The target was a 4'-phosphopantetheinyl transferase domain-containing protein from an unclassified Acidovorax.

Target sequence: MIALADPCGVMHLGVDIEQQRSDLDADVMLGVVCTAQERDSVRRAPDVLSAFYQRWVGKEAVLKAIGIGVAEHLCSIDISPQADGRLAIASEVPEWNGFQAMALPAPPGYAAALAWRTKEST

Starting binder: NSSDSIRVFSPEEIDPNMDPKQAKFDRKLQEKIGERLSEIAEKMKKENPGAPSTPNEVAALLSSDEFFELMAEIAKEVLAELEAEQ

Predicted starting complex, target first:
């Protein structure tokens, strides 16, 4: 029987949790972390701080799951939160579009996310 | 300072100035995810010796919906445990 194996040979799972700090310069952080599309969505959200950190922890979780850990990749990932708690991922790096993410329950004042790769990734 | 926030961290390498509750949540979550996937892998291995044998391999076989539901269940368990410890 042929074993079912990921071509990369390593399962990718990442988790991140961040304290939602209101003392940061929001315009600077939006410029460093978010894509233009995300900045527009975050600025329109009812809770801008929560919307910003949801994207940030999602990207951190994805990068940890990928195993790259490179700062300049934050703007290479676009996060779109879904009503069911999923975080839709879009990236110009084709390999990264095989990852999925979700928002996790977190203590008050925090945001948390989980990211992973599955063989049904689309 | 976004570059400092991208590093891949283990629970043991988390910033020592981090809120202890945040660090504890992260550690418990990672531990419980690993435990649950290992339990699934062991069940599969008993049924089929050629089946996945690691948490990572099990996660790769779950559908997106199955994995989402599993992670949501685990996160609720961790939160309940943290609340009970207060």
């Amino acid at each position: 029987m042929i074993a079912l194996a990921d071509p990369c040979g390593v399962m990718h799972l990442g988790v991140d949790i961040e304290q939602q700090r209101s003392d940061l310069d929001a315009d600077v952080m939006l410029g460093v972390v978010c894509t233009a599309q995300e900045r527009d969505s975050v600025r329109r959200a009812p809770d801008v701080l929560s919307a910003f950190y949801q994207r940030w922890v999602g990207k951190e979780a994805v990068l940890k799951a990928i195993g790259i850990g490179v700062a300049e990749h934050l703007c290479s990932i676009d996060i779109s939160p879904q009503a069911d708690g999923r975080l839709a991922i879009a990236s110009e790096v084709p390999e990264w579009n095989g990852f999925q993410a979700m928002a996790l329950p977190a203590p008050p004042g925090y945001a948390a996310a989980l990211a992973w790769r599955t063989k049904e990734s689309t | 300072n976004s570059s400092d926030s991208i590093r891949v961290f283990s629970p043991e390498e988390i910033d020592p100035n981090m809120d202890p509750k945040q660090a504890k949540f992260d550690r418990k979550l990672q531990e419980k995810i690993g435990e649950r996937l290992s339990e699934i892998a062991e069940k599969m291995k008993k049924e089929n010796p050629g089946a996945p044998s690691t948490p990572n391999e099990v996660a790769a076989l779950l559908s997106s919906d199955e994995f989402f539901e599993l992670m949501a269940e685990i996160a609720k368990e961790v939160l309940a445990e943290l609340e009970a410890e207060q």

Every structure and every change in binding described here was predicted by a computer model, and none was measured.

## Candidate 1: F68D

We began in the binder's third helix with F68D, trading an aromatic ring for a short, acidic side chain. The starting design, our first parent, had no reliable placement on the target, so F68 had no known partners. In terms of predicted binding, the mutation made the binder inferior to the parent. Its placement stayed uncertain, leaving the loss of hydrophobic surface as only a possible reason.

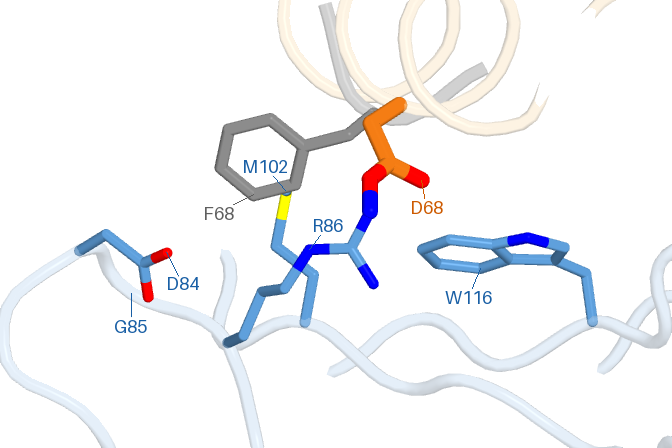
F68D is shown with target D84, G85, R86, M102 and W116; in the close-ups, the old side chain is gray, the new one orange and the target's residues blue. Dashes in these pictures mark polar contacts in a single prediction; only those that persist from model to model count as bonds in the text.

## Candidate 2: S64D

S64D put a negative charge in place of a small hydroxyl group in the third helix, where the serine's contacts were unknown. Relative to the parent, computed binding persisted essentially unchanged. The aspartate had no dependable partners either, and we kept the parent.

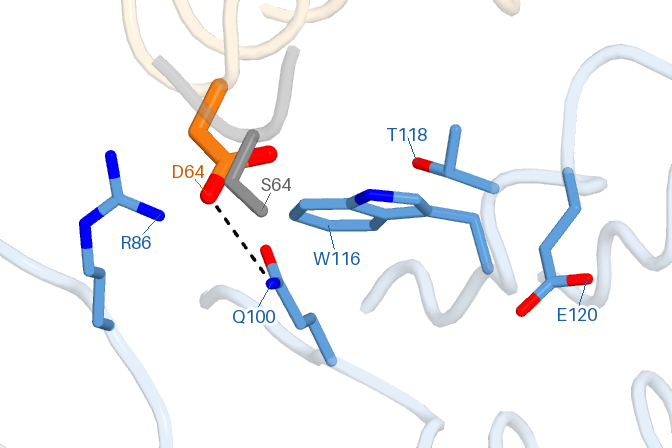
S64D is shown with target R86, Q100, W116, T118 and E120.

## Candidate 3: F9D and M71H

Next came F9D, in the binder's strand, with M71H, in its third helix. Neither original residue had an established contact. The prediction was that the pair reduced binding. Both mutations made a hydrophobic position more polar, which may have mattered, but the complex remained ill defined and we could not divide the blame.

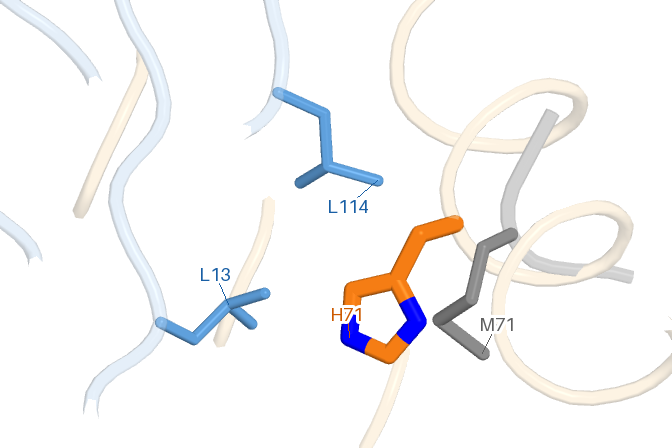
M71H is shown with target L13 and L114, with the old binder laid onto the new pose.

## Candidate 4: S63T

S63T added a methyl group to a serine of unknown contacts in the loop before the third helix. As modelled, this left the binder on par with the parent. The chemical change was small, and the binder still had no clear seat on the target.

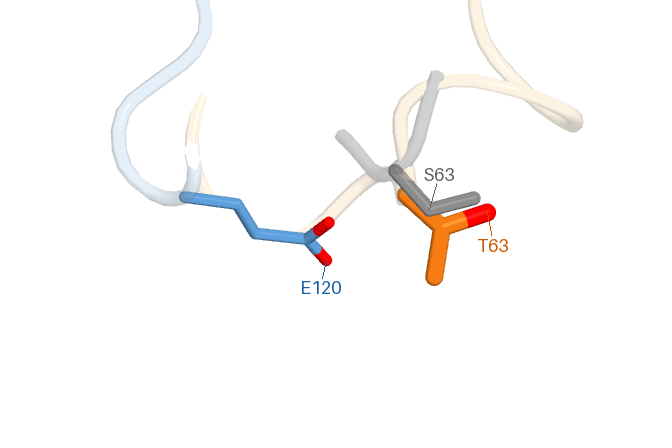
S63T is shown with target E120.

## Candidate 5: F68E and M71F

Both of these mutations lay in the third helix, whose partners were unresolved: F68E introduced an acid, and M71F replaced a flexible side chain with a rigid ring. Against the parent, predicted binding deteriorated. No trustworthy contacts emerged. The result echoed F68D, suggesting that an acid suited position 68 poorly, although M71F could also have contributed.

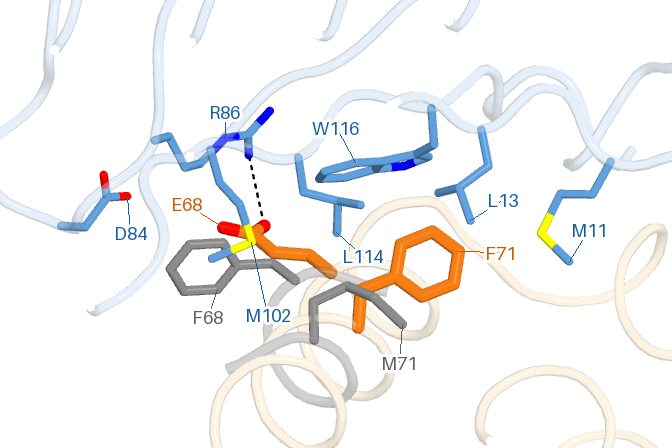
F68E and M71F are shown with target M11, L13, D84, R86, M102, L114 and W116.

## Candidate 6: Q30N and I33N

We then looked at Q30N and I33N in the first helix, again without knowing what the original residues touched. The model's call was reduced binding, and it offered no firm interface to explain why. Asparagine is generally a poor helix former, so the pair may have unsettled the binder itself.

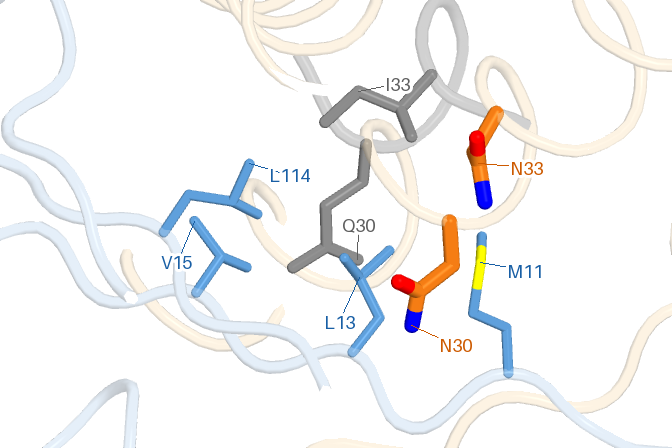
Q30N and I33N are shown with target M11, L13, V15 and L114.

## Candidate 7: L62S

L62S made a hydrophobic residue small and polar in the loop before the third helix. We could assign no partners to the leucine. For binding the target, the candidate was predicted to be about level with the parent. With its position equally uncertain, that said little about what this loop needed.

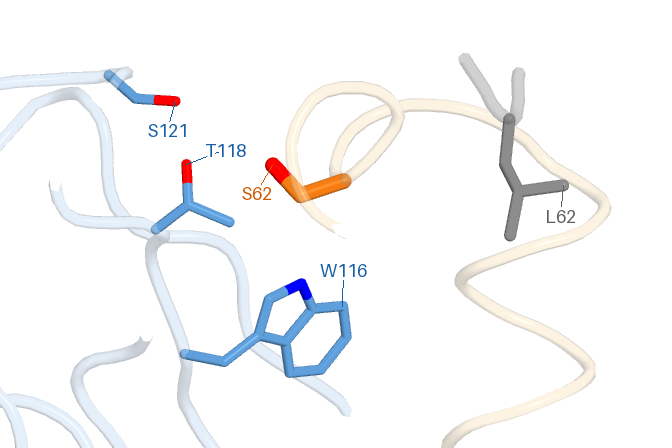
L62S is shown with target W116, T118 and S121, with the old binder laid onto the new pose.

## Candidate 8: I6V and F67R

I6V shortened a loop residue near the binder's N-terminus, while F67R put a positive charge in the third helix. The contacts of both original residues were undetermined. Compared with the parent, modelled binding declined. F67R was the more drastic chemical change, but without a settled complex or separate tests, neither mutation could be singled out.

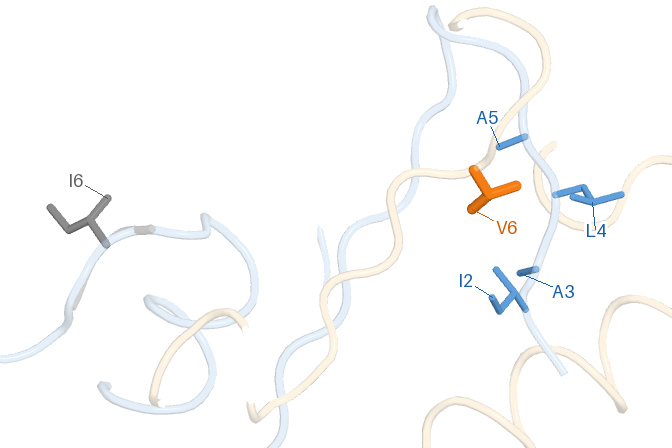
I6V is shown with target I2, A3, L4 and A5, with the old binder laid onto the new pose.

## Candidate 9: S5Q and A75Y

Here two small residues with no assigned partners grew larger, through S5Q in the N-terminal loop and A75Y in the third helix. The computed verdict was weaker binding. A tyrosine might have been hard to fit in an alanine's space, but the placement was too doubtful to show that or to rule out S5Q.

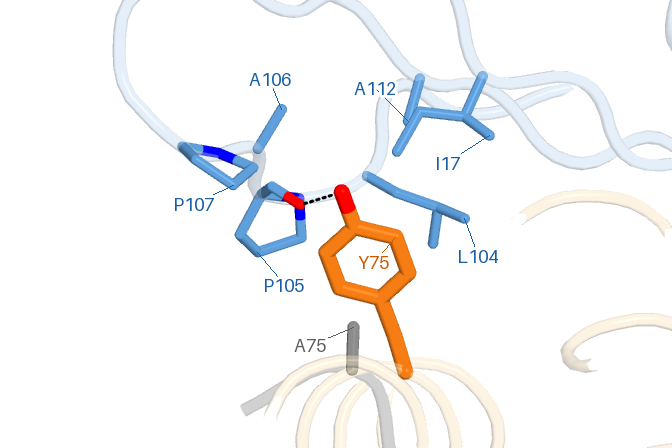
A75Y is shown with target I17, L104, P105, A106, P107 and A112.

## Candidate 10: F67Y

F67Y added just a hydroxyl group to a third-helix ring whose surroundings were still unclear. In predicted binding, the candidate fell below the parent. There were no reliable contacts to interpret. One possibility was that the position disfavored a polar group, which would also fit the candidate carrying F67R.

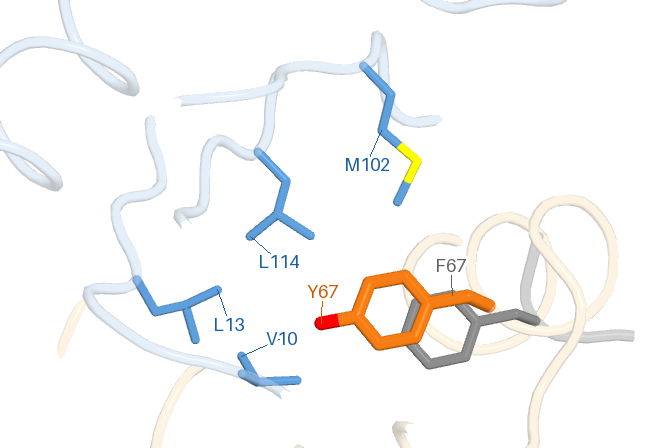
F67Y is shown with target V10, L13, M102 and L114, with the old binder laid onto the new pose.

## Candidate 11: Q22L

In the first helix, Q22L exchanged an amide with no known partner for a hydrophobic side chain. Relative to the parent, expected binding held roughly steady. The added nonpolar surface did not give the binder a definite place on the target.

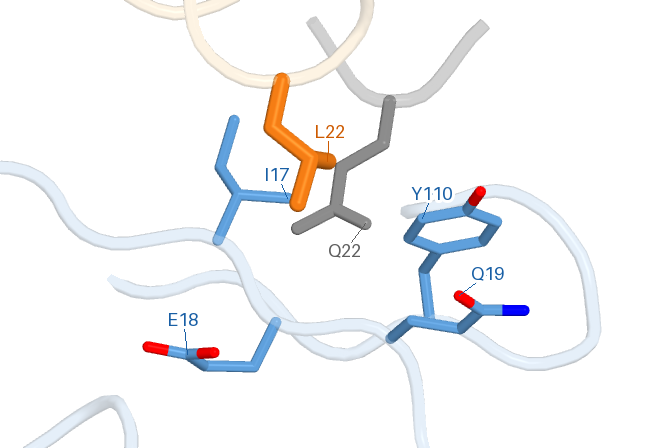
Q22L is shown with target I17, E18, Q19 and Y110.

## Candidate 12: F9L and F67V

We next examined F9L in the strand and F67V in the third helix, replacing two rings of uncertain contacts with smaller aliphatic groups. The pair was predicted to do little to binding, and the complex stayed unresolved. Perhaps keeping these positions hydrophobic was easier to tolerate than making them polar. The starting design remained the parent.

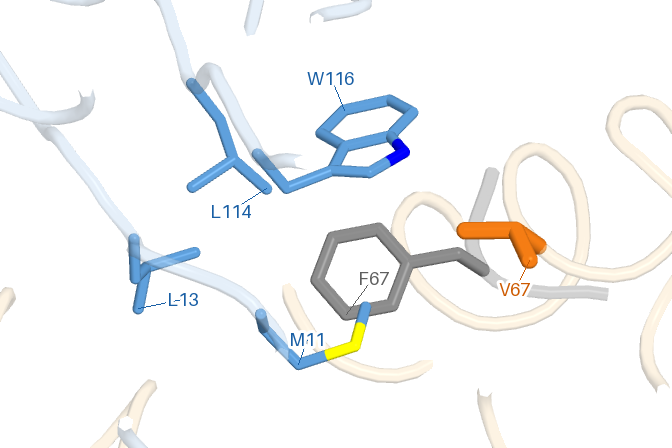
F67V is shown with target M11, L13, L114 and W116.

## Candidate 13: A72M

A72M extended a third-helix alanine, with no identifiable contacts, into a long, flexible hydrophobic side chain. In terms of predicted binding, this made the binder far superior to the parent.

The model now placed the binder with confidence. M72 rested against the target's M102, in a strand, and P105, in the loop that follows. Methionine probably reached a nonpolar patch that alanine was too short to cover, helping to anchor the helix. This candidate became the parent.

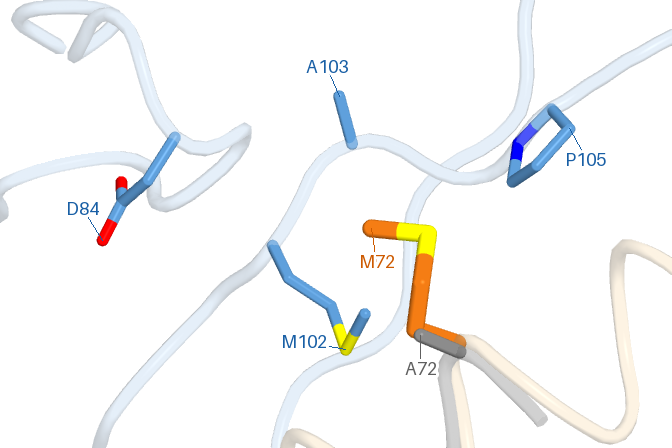
A72M is shown with target D84, M102, A103 and P105.

## Candidate 14: S2Q and N56Q

S2Q changed an N-terminal loop residue that made no lasting contact with the target. N56Q lengthened a second-helix residue that hydrogen-bonded to the backbone of target G9 and lay against G9 and V10. Relative to the new parent, computed binding stayed about the same.

Q2 likewise found no stable partner, while Q56 gave up the asparagine's contacts and leaned on target M11. The binder shifted, bringing its D26 against target I17 and taking its L29 off target V15. These gains and losses may have offset each other. Neither mutation was kept.

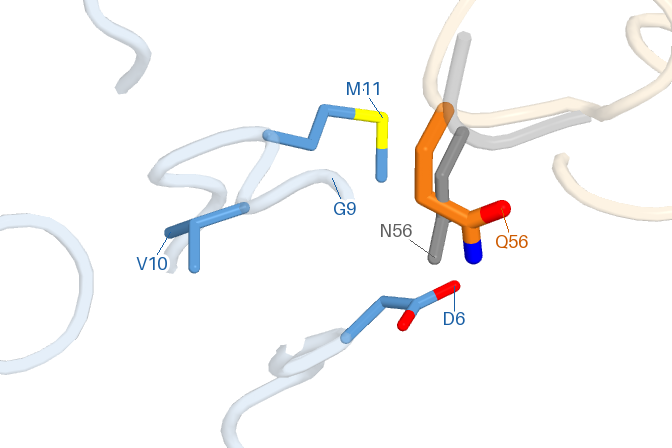
N56Q is shown with target D6, G9, V10 and M11.

## Candidate 15: F67I and F68R

F67I and F68R replaced neighboring rings in the third helix. In the parent, F67 sat against target M11, L13 and W116, and F68 against target R86, M102 and W116. The prediction was sharply reduced binding.

I67 reached only W116. R68 still touched M102, but lost W116 and brought its positive charge close to that of target R86. As the binder moved, its S64 met target W116 and its M71 left target M102. Thinner hydrophobic packing and charge repulsion were both plausible causes, and the pairing did not separate them. We kept the parent.

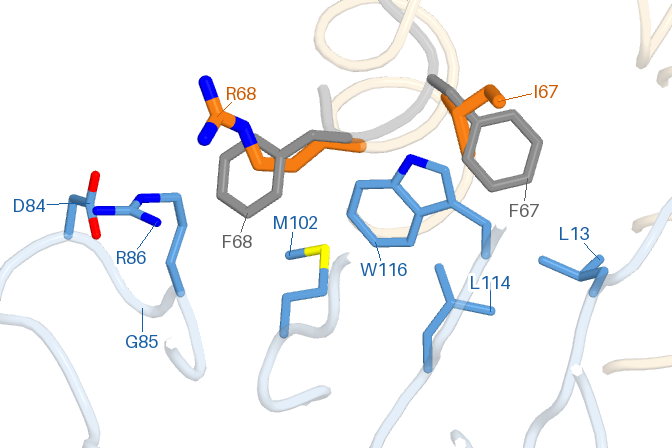
F67I and F68R are shown with target L13, D84, G85, R86, M102, L114 and W116.

## Candidate 16: M72H

M72H put a polar ring in place of the third-helix methionine that spanned target M102 and P105. As modelled, it left the binder far inferior to the parent.

H72 touched M102 but no longer P105, and the binder's M71 also lost its contact with target M102. Taken with the alanine result, this suggested that position 72 needed both reach and a flexible, nonpolar surface. The methionine stayed.

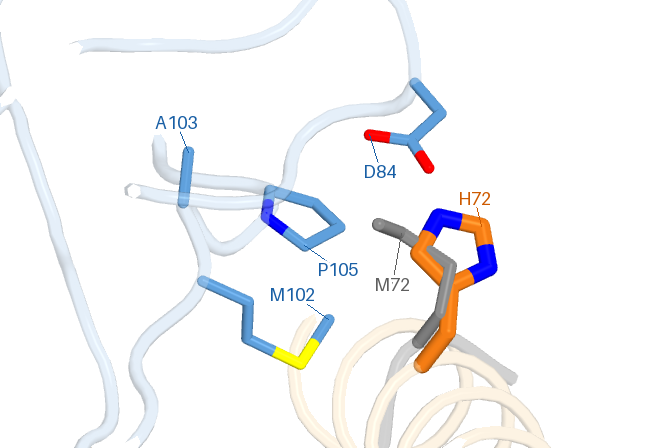
M72H is shown with target D84, M102, A103 and P105.

## Candidate 17: I6L and A60L

I6L reshaped an N-terminal loop residue that lay against target M11, and A60L enlarged a second-helix residue that only grazed target K119. Against the parent, predicted binding improved.

L6 kept the contact with M11, and L60 now pressed against it too. The binder's N56 gained a hydrogen bond to the backbone of target M11, while the binder's F67 lost touch with that residue. Enclosing the methionine with leucines may have helped, though neither mutation was tested alone. Both were carried into the new parent.

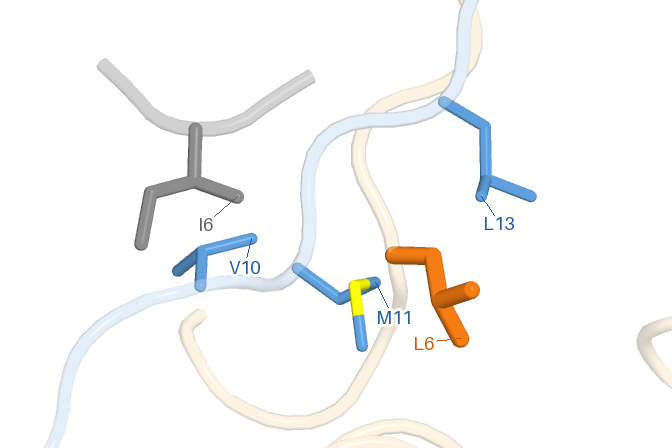
I6L is shown with target V10, M11 and L13, with the old binder laid onto the new pose.

## Candidate 18: K21L and S64D

K21L removed a charge from a first-helix residue lying against target P107 and Y110. With it came S64D, in the third helix, where the serine just brushed target R86, Q100 and W116. The computed call was enhanced binding.

L21 kept the lysine's partners, a proline and an aromatic ring that plausibly suited a nonpolar neighbor. D64 nestled against target Q100, T118, K119 and E120, hydrogen-bonding to W116, T118 and the backbones of K119 and E120. The backbones of binder A59 and L62 also gained hydrogen bonds to target K119.

This network may have outweighed the like charges of binder D64 and target E120. S64D had made little difference in the starting design, so any benefit may have required an already seated helix, or the gain may have come from K21L. Both mutations were kept.

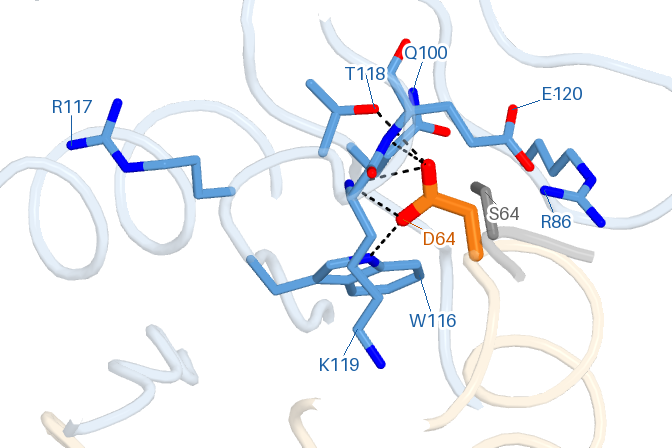
S64D is shown with target R86, Q100, W116, R117, T118, K119 and E120.

## What the predictions favored

The best design overall carried I6L, K21L, A60L, S64D and A72M. It had a confidently modelled interface and was predicted to bind far better than the starting design.

Final binder: NSSDSLRVFSPEEIDPNMDPLQAKFDRKLQEKIGERLSEIAEKMKKENPGAPSTPNEVALLLSDDEFFELMMEIAKEVLAELEAEQ

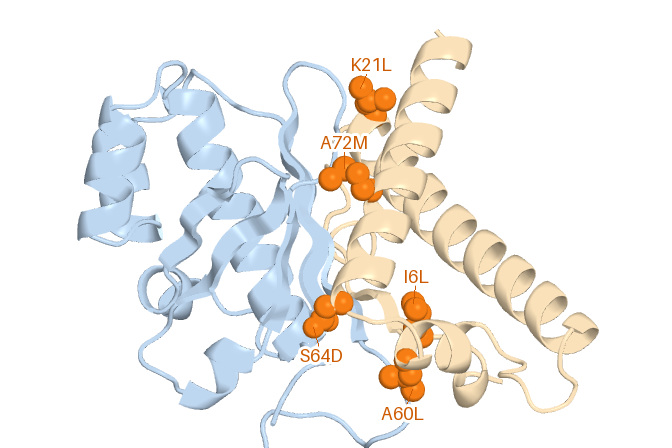
The whole final complex is shown with the target in pale blue, the binder in pale orange and the side chains that differ from the start as orange spheres.

The predictions favored a hydrophobic face along the binder's third helix. The clearest preference was for methionine at 72, bridging target M102 and P105. In the final model, binder F67 and F68 both met target W116, with F67 also on L13 and back on M11, and F68 on M102. Binder M71 covered target M102 and L114, while A75 and L79 followed the target loop from L104 to P107.

A second anchor was strand pairing, with backbone hydrogen bonds from binder R7 and F9 to target M11, L13 and V15. Around it, the favored design placed leucines at 6 and 60 against target M11, and N56 on the target's backbone. In the first helix, it set the nonpolar L21 against target P107 and Y110, F25 against I17, and L29 against V15.

Polar groups fitted where they had partners: binder D64 hydrogen-bonded to target W116 and the T118 to E120 loop, D65 formed a salt bridge with target R86, and D19 hydrogen-bonded to target Y110.

The predictions argued against alanine or histidine at 72, tyrosine at 67 and aspartate at 68. On the less certain evidence of paired mutations, they also discouraged other charged residues at 67 and 68, particularly a positive charge beside target R86.